# Substitutions in a nanobody modelled against a VOC family protein

The target, a VOC family protein from Actinomycetes: MLFTPGPGAERLASVAATLTVDDLSATQELLTDLGAEIVAPITVTPNGRRLIARHPDGATFEYVSH

The starting nanobody (VHH): EVQLVESGGGLVQPGGSLRLSCAASGFTLSRFLPAWYRQAPGKGRELVAGIFHNGLTLYADSVKGRFTISRDNAKNTLYLQMNSLRPEDTAVYYCAATGRPDGGSGPAYTYWGQGTLVTVSS

Predicted complex (target, then binder):
């Protein structure tokens, strides 16, 4: 599965896309219910929030909201 | 038993529009996260758009504002309206649905269709 040496490089290389949603908390709950794994928790920033989730097929996505 | 069948692909000029359809059978689409993915030649498959059971939508930045995902629960069908098409949208588009087939504590899976080709070229 991983194709790059080093833990940081492997995580970065495995993120397939950044996806925009209107409600990050609701998205986290829905993803968990569907069997996705939350790889990085919701991080609050001055301009918005994000989470990182691994879908059941193995692909990892960054979800962002403003 | 489970099947996803895409249709609506074709050749279109830049600036044009296409509507993709995905008919699902063997499971209830609205209980899953149905989504469209695409794969251009020599590239990885990327998630384009999805719609959660409560109607919340997600979009890749590259298509937001141009593509609209929707579904018809009575027809068990997912749609993708693609407007303002560009050459970089050229890809095989796949319908997919992610969820738990038993609706409970069992493992989750992603079901895939066979794809429909969209070519955007002048």

The site comprised a target helix bearing Thr27, Leu30, Leu31 and Leu34, strand residues Leu19, Thr20 and Phe61, and loop residue Pro56. The binder's CDR loops met the helix and the proline, while CDR2 and the neighbouring framework lay along the strands. Numbering is sequential along each chain and follows no antibody scheme.

Each reported effect rests on a computed assessment of a predicted structure, and nothing was measured.

## His53 to Arg and Gly99 to Arg

Changing binder His53 and Gly99 to Arg is expected to hurt relative to the starting design. His53 had rested against target Leu30, and Gly99 had grazed target Leu34. The mutant could not be placed reliably. Two long, charged side chains may have suited these leucines poorly, although neither was tested alone.

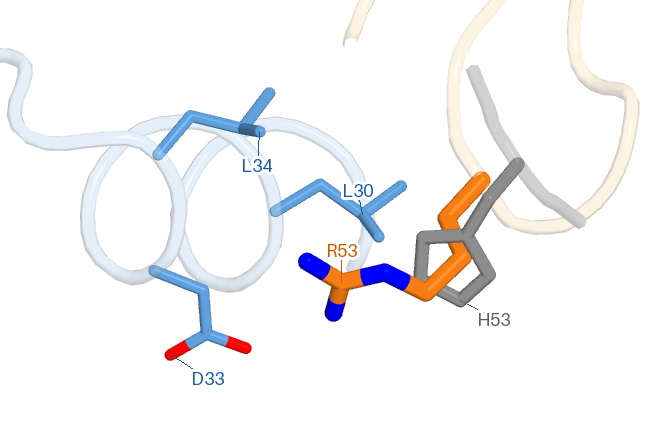
His53 to Arg, overlaid on the earlier pose, with the old side chain gray, the new one orange and target Leu30, Asp33 and Leu34 blue. Dashes in these pictures mark polar contacts in a single prediction; a bond that most other predictions lack is treated as absent in the text.

## Ser105 to Gly

Ser105 to Gly, in the binder's CDR3, is expected to hurt. The serine had made no stable target contact and the mutant had no dependable pose, so contacts did not explain the result.

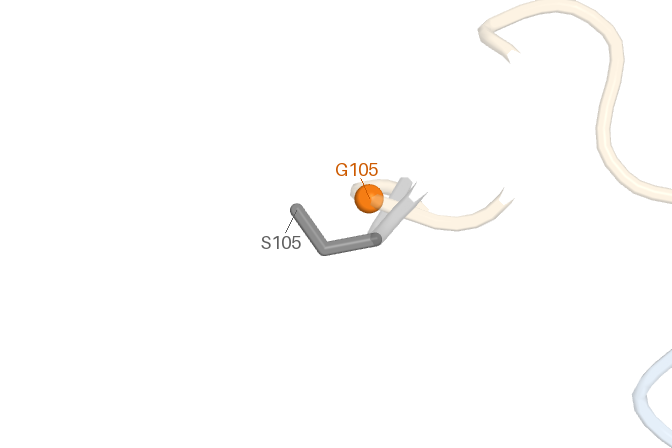
Ser105 to Gly, with no target residue close enough to draw.

## Leu58 to Thr

In CDR2, replacing binder Leu58 with Thr is expected to hurt. Leucine had packed against target Leu19, whereas the mutant's placement was uncertain. A polar hydroxyl may have been a poor partner for that hydrophobic side chain.

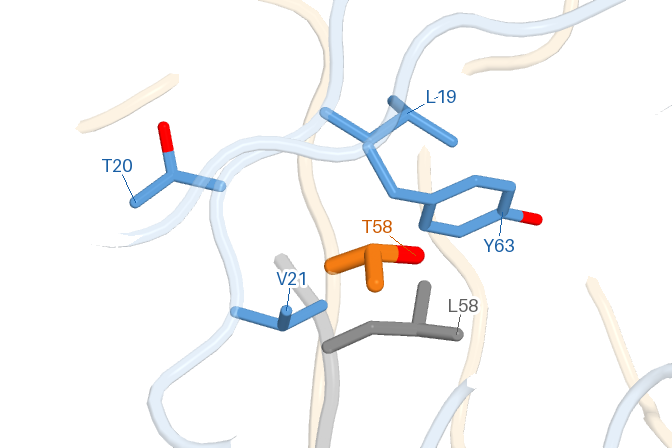
Leu58 to Thr beside target Leu19, Thr20, Val21 and Tyr63.

## Gly99 to Pro and Tyr109 to Asp

Together, binder Gly99 to Pro and Tyr109 to Asp are expected to make little difference. Their respective glancing contacts with target Leu34 and Pro56 disappeared, and the pose shifted. CDR2 gained packing against target Ala26, Leu30 and Leu34, while binder Leu47, Thr98 and Arg100 lost contacts with target Phe61, Pro56 and Asp33, respectively. These changes may have cancelled out, and the starting design remained the running best.

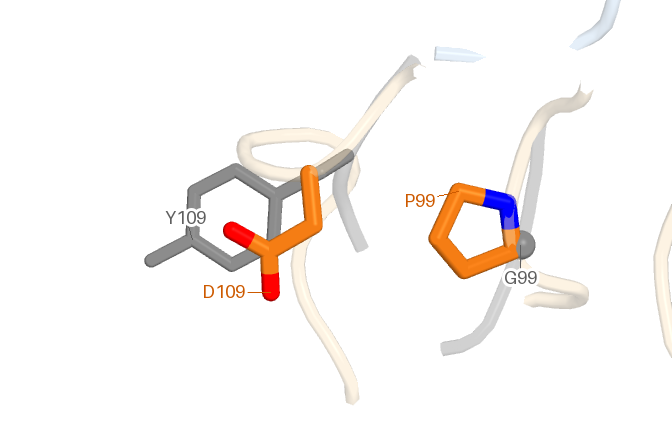
Gly99 to Pro and Tyr109 to Asp, with the old binder overlaid on the new pose and no target residue close enough to draw.

## Phe52 to Tyr

Substituting Tyr for binder Phe52 is expected to hurt. The phenyl ring had sat among target Thr27, Leu30, Leu31 and Leu34, and no reliable pose emerged with tyrosine. This largely nonpolar patch probably accommodated the extra hydroxyl poorly.

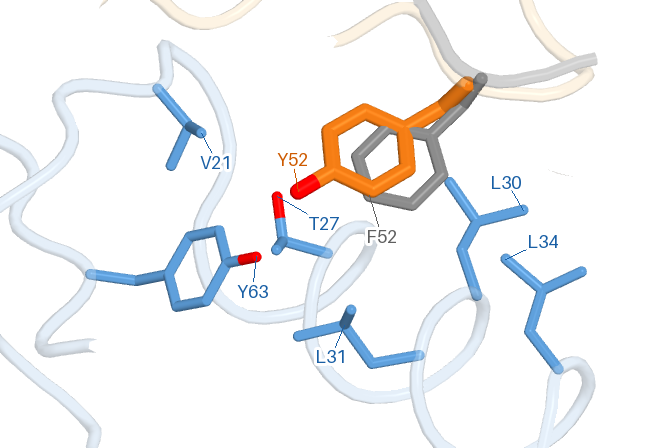
Phe52 to Tyr, overlaid on the earlier pose, near target Thr27, Leu30, Leu31 and Leu34.

## Leu58 to Ala

Replacing binder Leu58 with Ala is expected to help. Alanine kept the packing against target Leu19 with only a methyl group, suggesting that a small, nonpolar residue fitted more easily beside the strand. Size alone could not be the reason, since threonine had fared worse than leucine. This mutant became the running best.

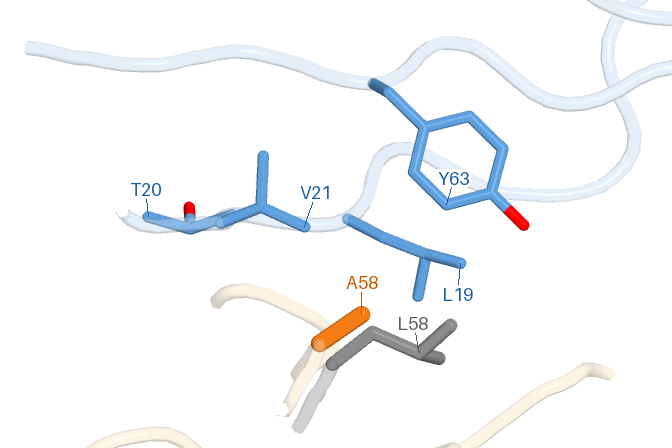
Leu58 to Ala beside target Leu19, Thr20, Val21 and Tyr63.

## Phe52 to Leu

On the Ala58 background, binder Phe52 to Leu is expected to hurt greatly. The ring that had covered target Thr27 and the three helix leucines was removed, and the complex became uncertain. Hydrophobicity apparently did not suffice without the broad, flat aromatic surface.

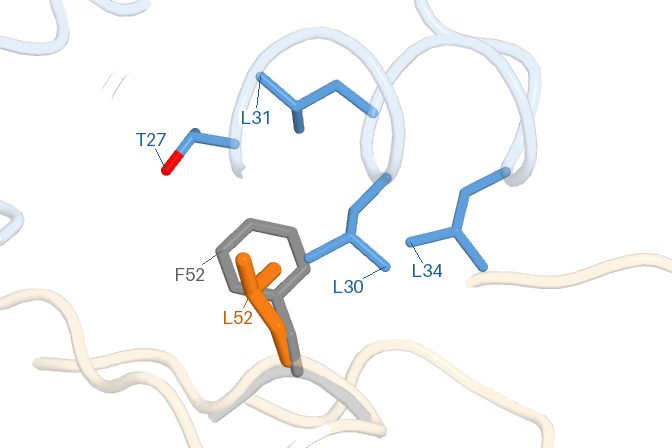
Phe52 to Leu, overlaid on the earlier pose, near target Thr27, Leu30, Leu31 and Leu34.

## Ala58 to Tyr and Thr110 to Tyr

Placing Tyr at both Ala58 and Thr110 of the binder is expected to hurt. These residues had contacted target Leu19 and Asp57, respectively, and the mutant gave no trustworthy pose. Crowding at position 58 was plausible but could not be separated from the CDR3 substitution.

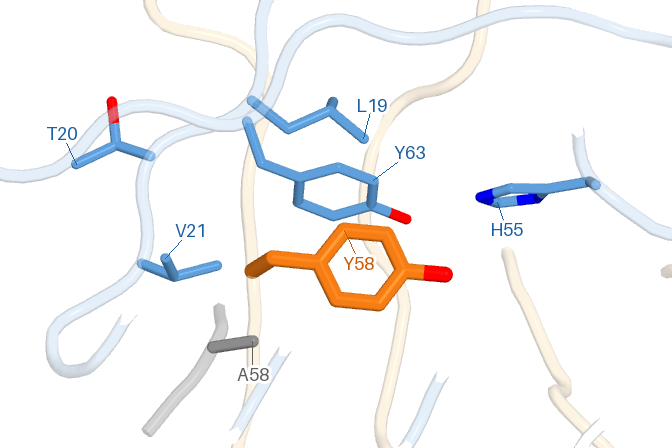
Ala58 to Tyr beside target Leu19, Thr20, Val21, His55 and Tyr63.

## Phe52 to Ile and Ala108 to Leu

Combining binder Phe52 to Ile with Ala108 to Leu is expected to hurt severely. Phe52 had lain on the target helix and Ala108 on target Pro56, but the new contacts could not be established. Loss of the ring was a likely cause, given the leucine result, though bulk at position 108 may have contributed.

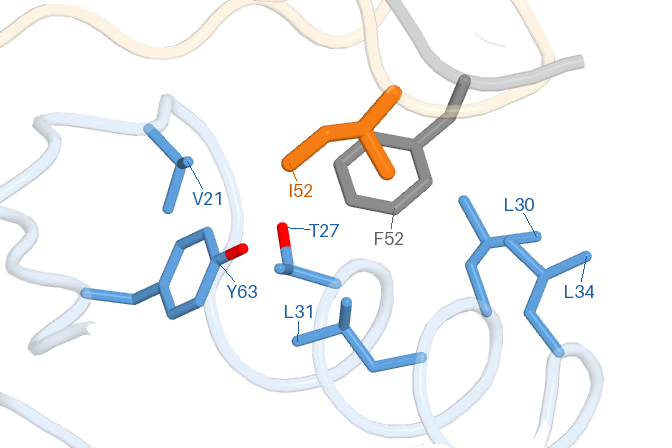
Phe52 to Ile near target Thr27, Leu30, Leu31 and Leu34.

## Phe52 to Arg

Binder Phe52 to Arg is expected to hurt greatly. It introduced a flexible, charged side chain where the ring had met the target's helix leucines, and the binder had no reliable placement. Burying a charge there would probably be costly.

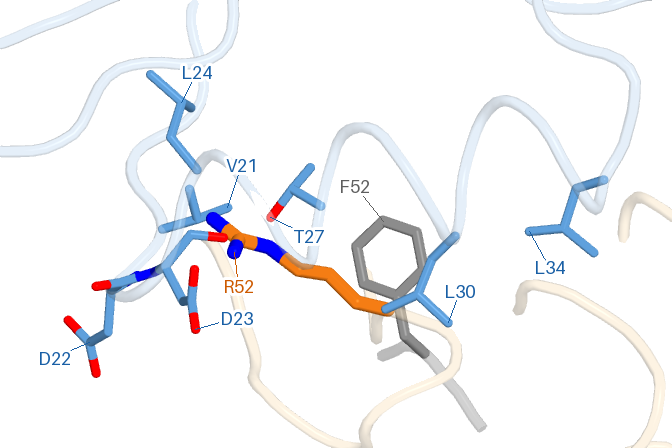
Phe52 to Arg, overlaid on the earlier pose, near target Asp22, Asp23, Thr27, Leu30 and Leu34.

## Pro34 to Ser

In CDR1, binder Pro34 to Ser is expected to help greatly. Neither residue held a lasting target contact, and the only gain was between binder Ala108 and target Gly35, which hardly explained so large an effect. Serine restores a backbone NH and lifts proline's conformational restriction, so the benefit may have arisen within the binder. Ser34 joined Ala58 in the running best.

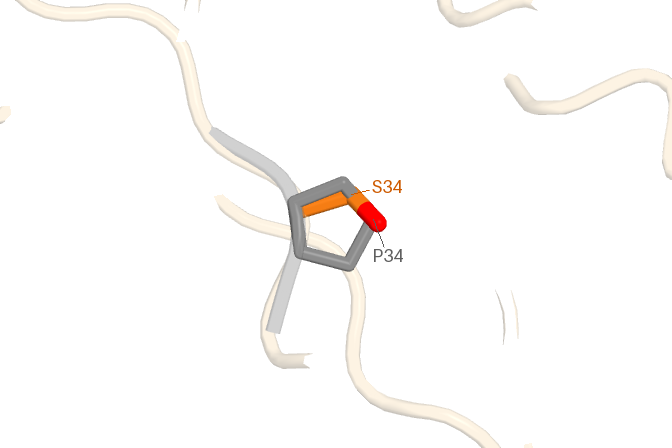
Pro34 to Ser, with no target residue close enough to draw.

## Ala58 to Leu

Returning binder Ala58 to Leu is expected to hurt. Leucine kept target Leu19 and also reached target Tyr63, but binder Tyr37 lost its packing against target Phe61. The larger side chain may have held the framework away from the strands.

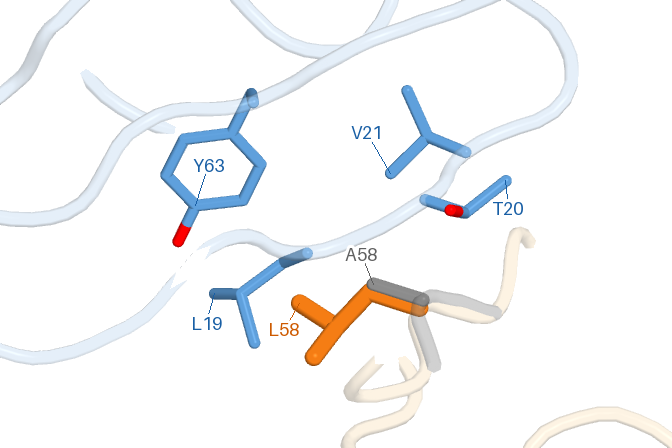
Ala58 to Leu beside target Leu19, Thr20, Val21 and Tyr63.

## Pro101 to Leu

Little change is expected from binder Pro101 to Leu. This CDR3 position had no persistent target contact before or after. Binder Thr98 and Thr110 gained packing against target Leu34 and Asp57, respectively, without evident benefit, and the substitution was not kept.

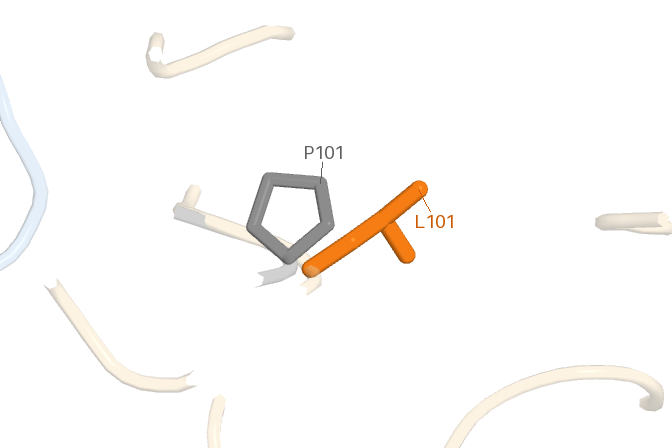
Pro101 to Leu, with no target residue close enough to draw.

## His53 to Arg and Ala58 to Val

Pairing binder His53 to Arg with Ala58 to Val is expected to hurt severely. Arg53 stayed against target Leu30 and formed a salt bridge with target Asp33, while Val58 reached target Val21 and Tyr63 as well as Leu19. Binder Leu56 gained target Thr27, and binder Ala108 lost target Gly35. The mostly added contacts did not explain the decline. Branching at position 58 or arginine's bulk may have strained the fit.

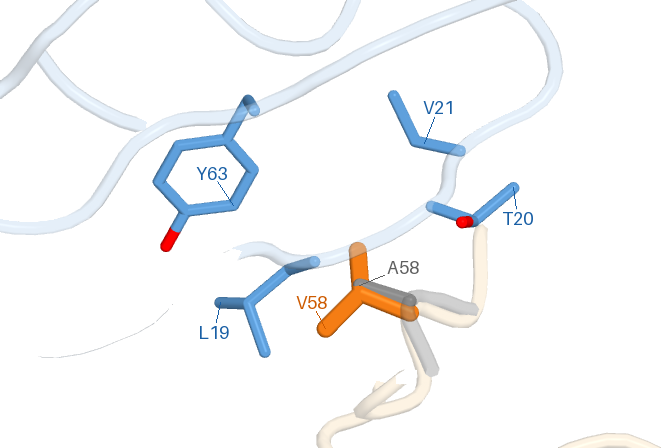
Ala58 to Val beside target Leu19, Thr20, Val21 and Tyr63.

## His53 to Ser and Ala108 to Gly

Together, binder His53 to Ser and Ala108 to Gly are expected to help. Both loosened their own packing: Ser53 only brushed target Leu30, and Gly108 skimmed target Leu34, Gly35 and Pro56. However, binder Arg100 gained a hydrogen bond to the backbone of target Thr32 and packing against target Leu34, while binder Leu56 exchanged target Val21 for Thr27. Smaller residues may have let the loops settle against the helix, though neither substitution could be credited alone. Both entered the running best.

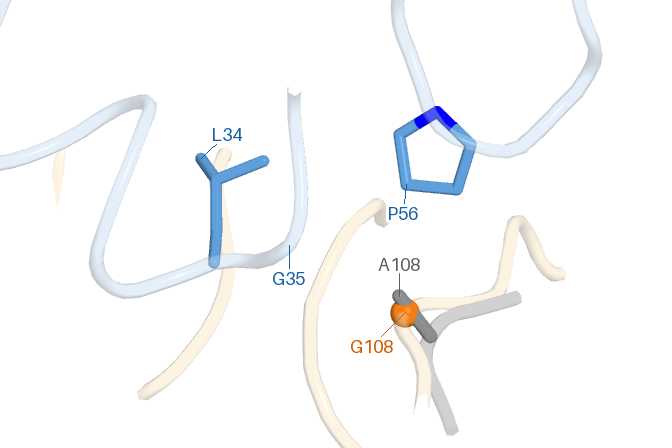
Ala108 to Gly near target Leu34, Gly35 and Pro56.

## Ala58 to Met and Arg100 to Ser

The mutant carrying binder Ala58 to Met and Arg100 to Ser is expected to hurt the interaction. Met58 touched target Tyr63 in addition to Leu19. Arginine's hydrogen bonds to the target backbone at Thr32 and Asp33, and its packing against target Leu34, gave way to a serine hydrogen bond with that leucine's backbone.

The pose shifted, separating binder Tyr37 from target Phe61 and binder Phe52 from target Leu34. Binder Leu56 moved from target Thr27 to Ala26 and Leu30, and binder Thr98 gained target Asp57. Either substitution could have disturbed the aromatic packing.

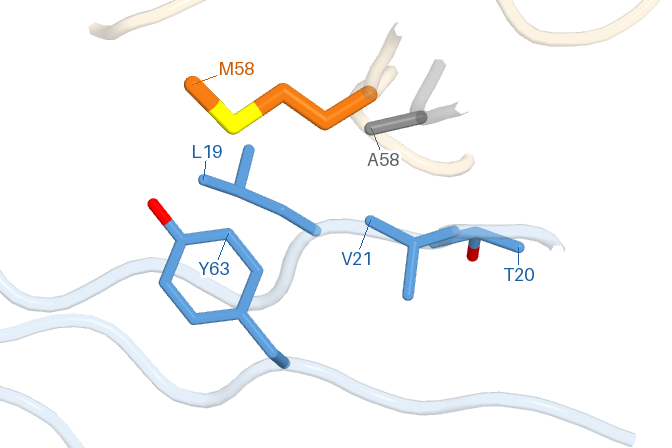
Ala58 to Met beside target Leu19, Thr20, Val21 and Tyr63.

## Tyr59 to Phe and Tyr109 to Phe

Converting binder Tyr59 and Tyr109 to Phe is expected to be roughly neutral. Position 59 kept its backbone-to-backbone hydrogen bond with target Thr20, and position 109 still grazed target Pro56. Neither contact appeared to need the hydroxyl, and the running best was unchanged.

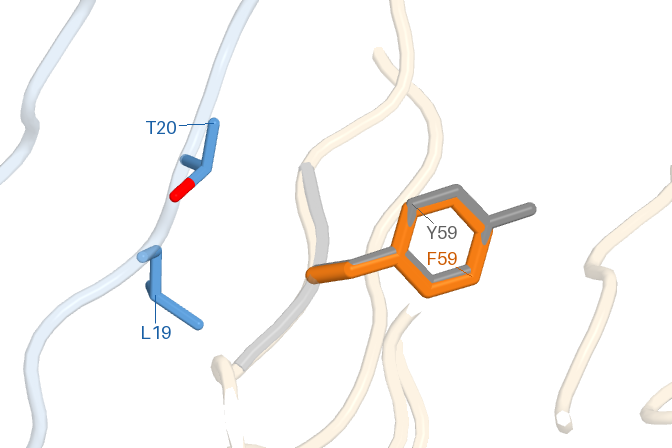
Tyr59 to Phe beside target Leu19 and Thr20.

## The final design and the target's preferences

The best design combined Pro34 to Ser, His53 to Ser, Leu58 to Ala and Ala108 to Gly. Its interface was confidently predicted, and together these substitutions are expected to help greatly relative to the start.

The final sequence: EVQLVESGGGLVQPGGSLRLSCAASGFTLSRFLSAWYRQAPGKGRELVAGIFSNGLTAYADSVKGRFTISRDNAKNTLYLQMNSLRPEDTAVYYCAATGRPDGGSGPGYTYWGQGTLVTVSS

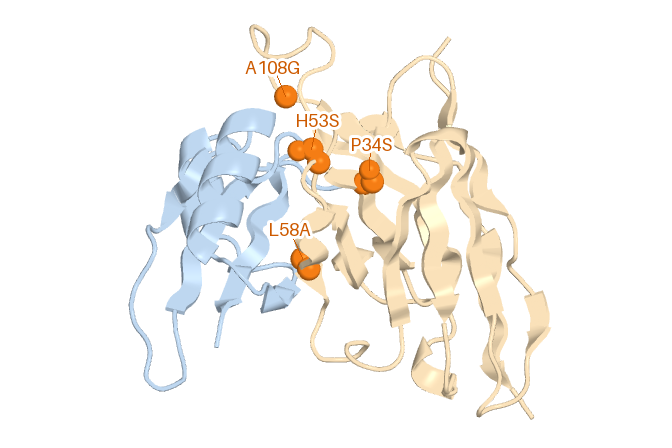
The final complex, with the target pale blue, the binder pale orange and side chains that differ from the start as orange spheres.

On the target helix, the predictions favored phenylalanine at binder position 52, supported by binder Leu33 and Leu56, with binder Arg100 hydrogen bonding to the target backbone. On the strands, they favored a small, nonpolar alanine at binder position 58 against target Leu19. Binder Tyr37 and Leu47 covered target Phe61, binder Asp61, Lys64 and the Tyr59 backbone held target Thr20, and binder Thr98 met target Pro56, although most of these supporting residues were never varied.

The predictions also favored serine over proline at binder position 34 and, as a pair, small residues at 53 and 108. They disfavored polar, charged or aliphatic replacements for binder Phe52, and every mutant that enlarged binder Ala58, even when the larger side chain touched more of the target.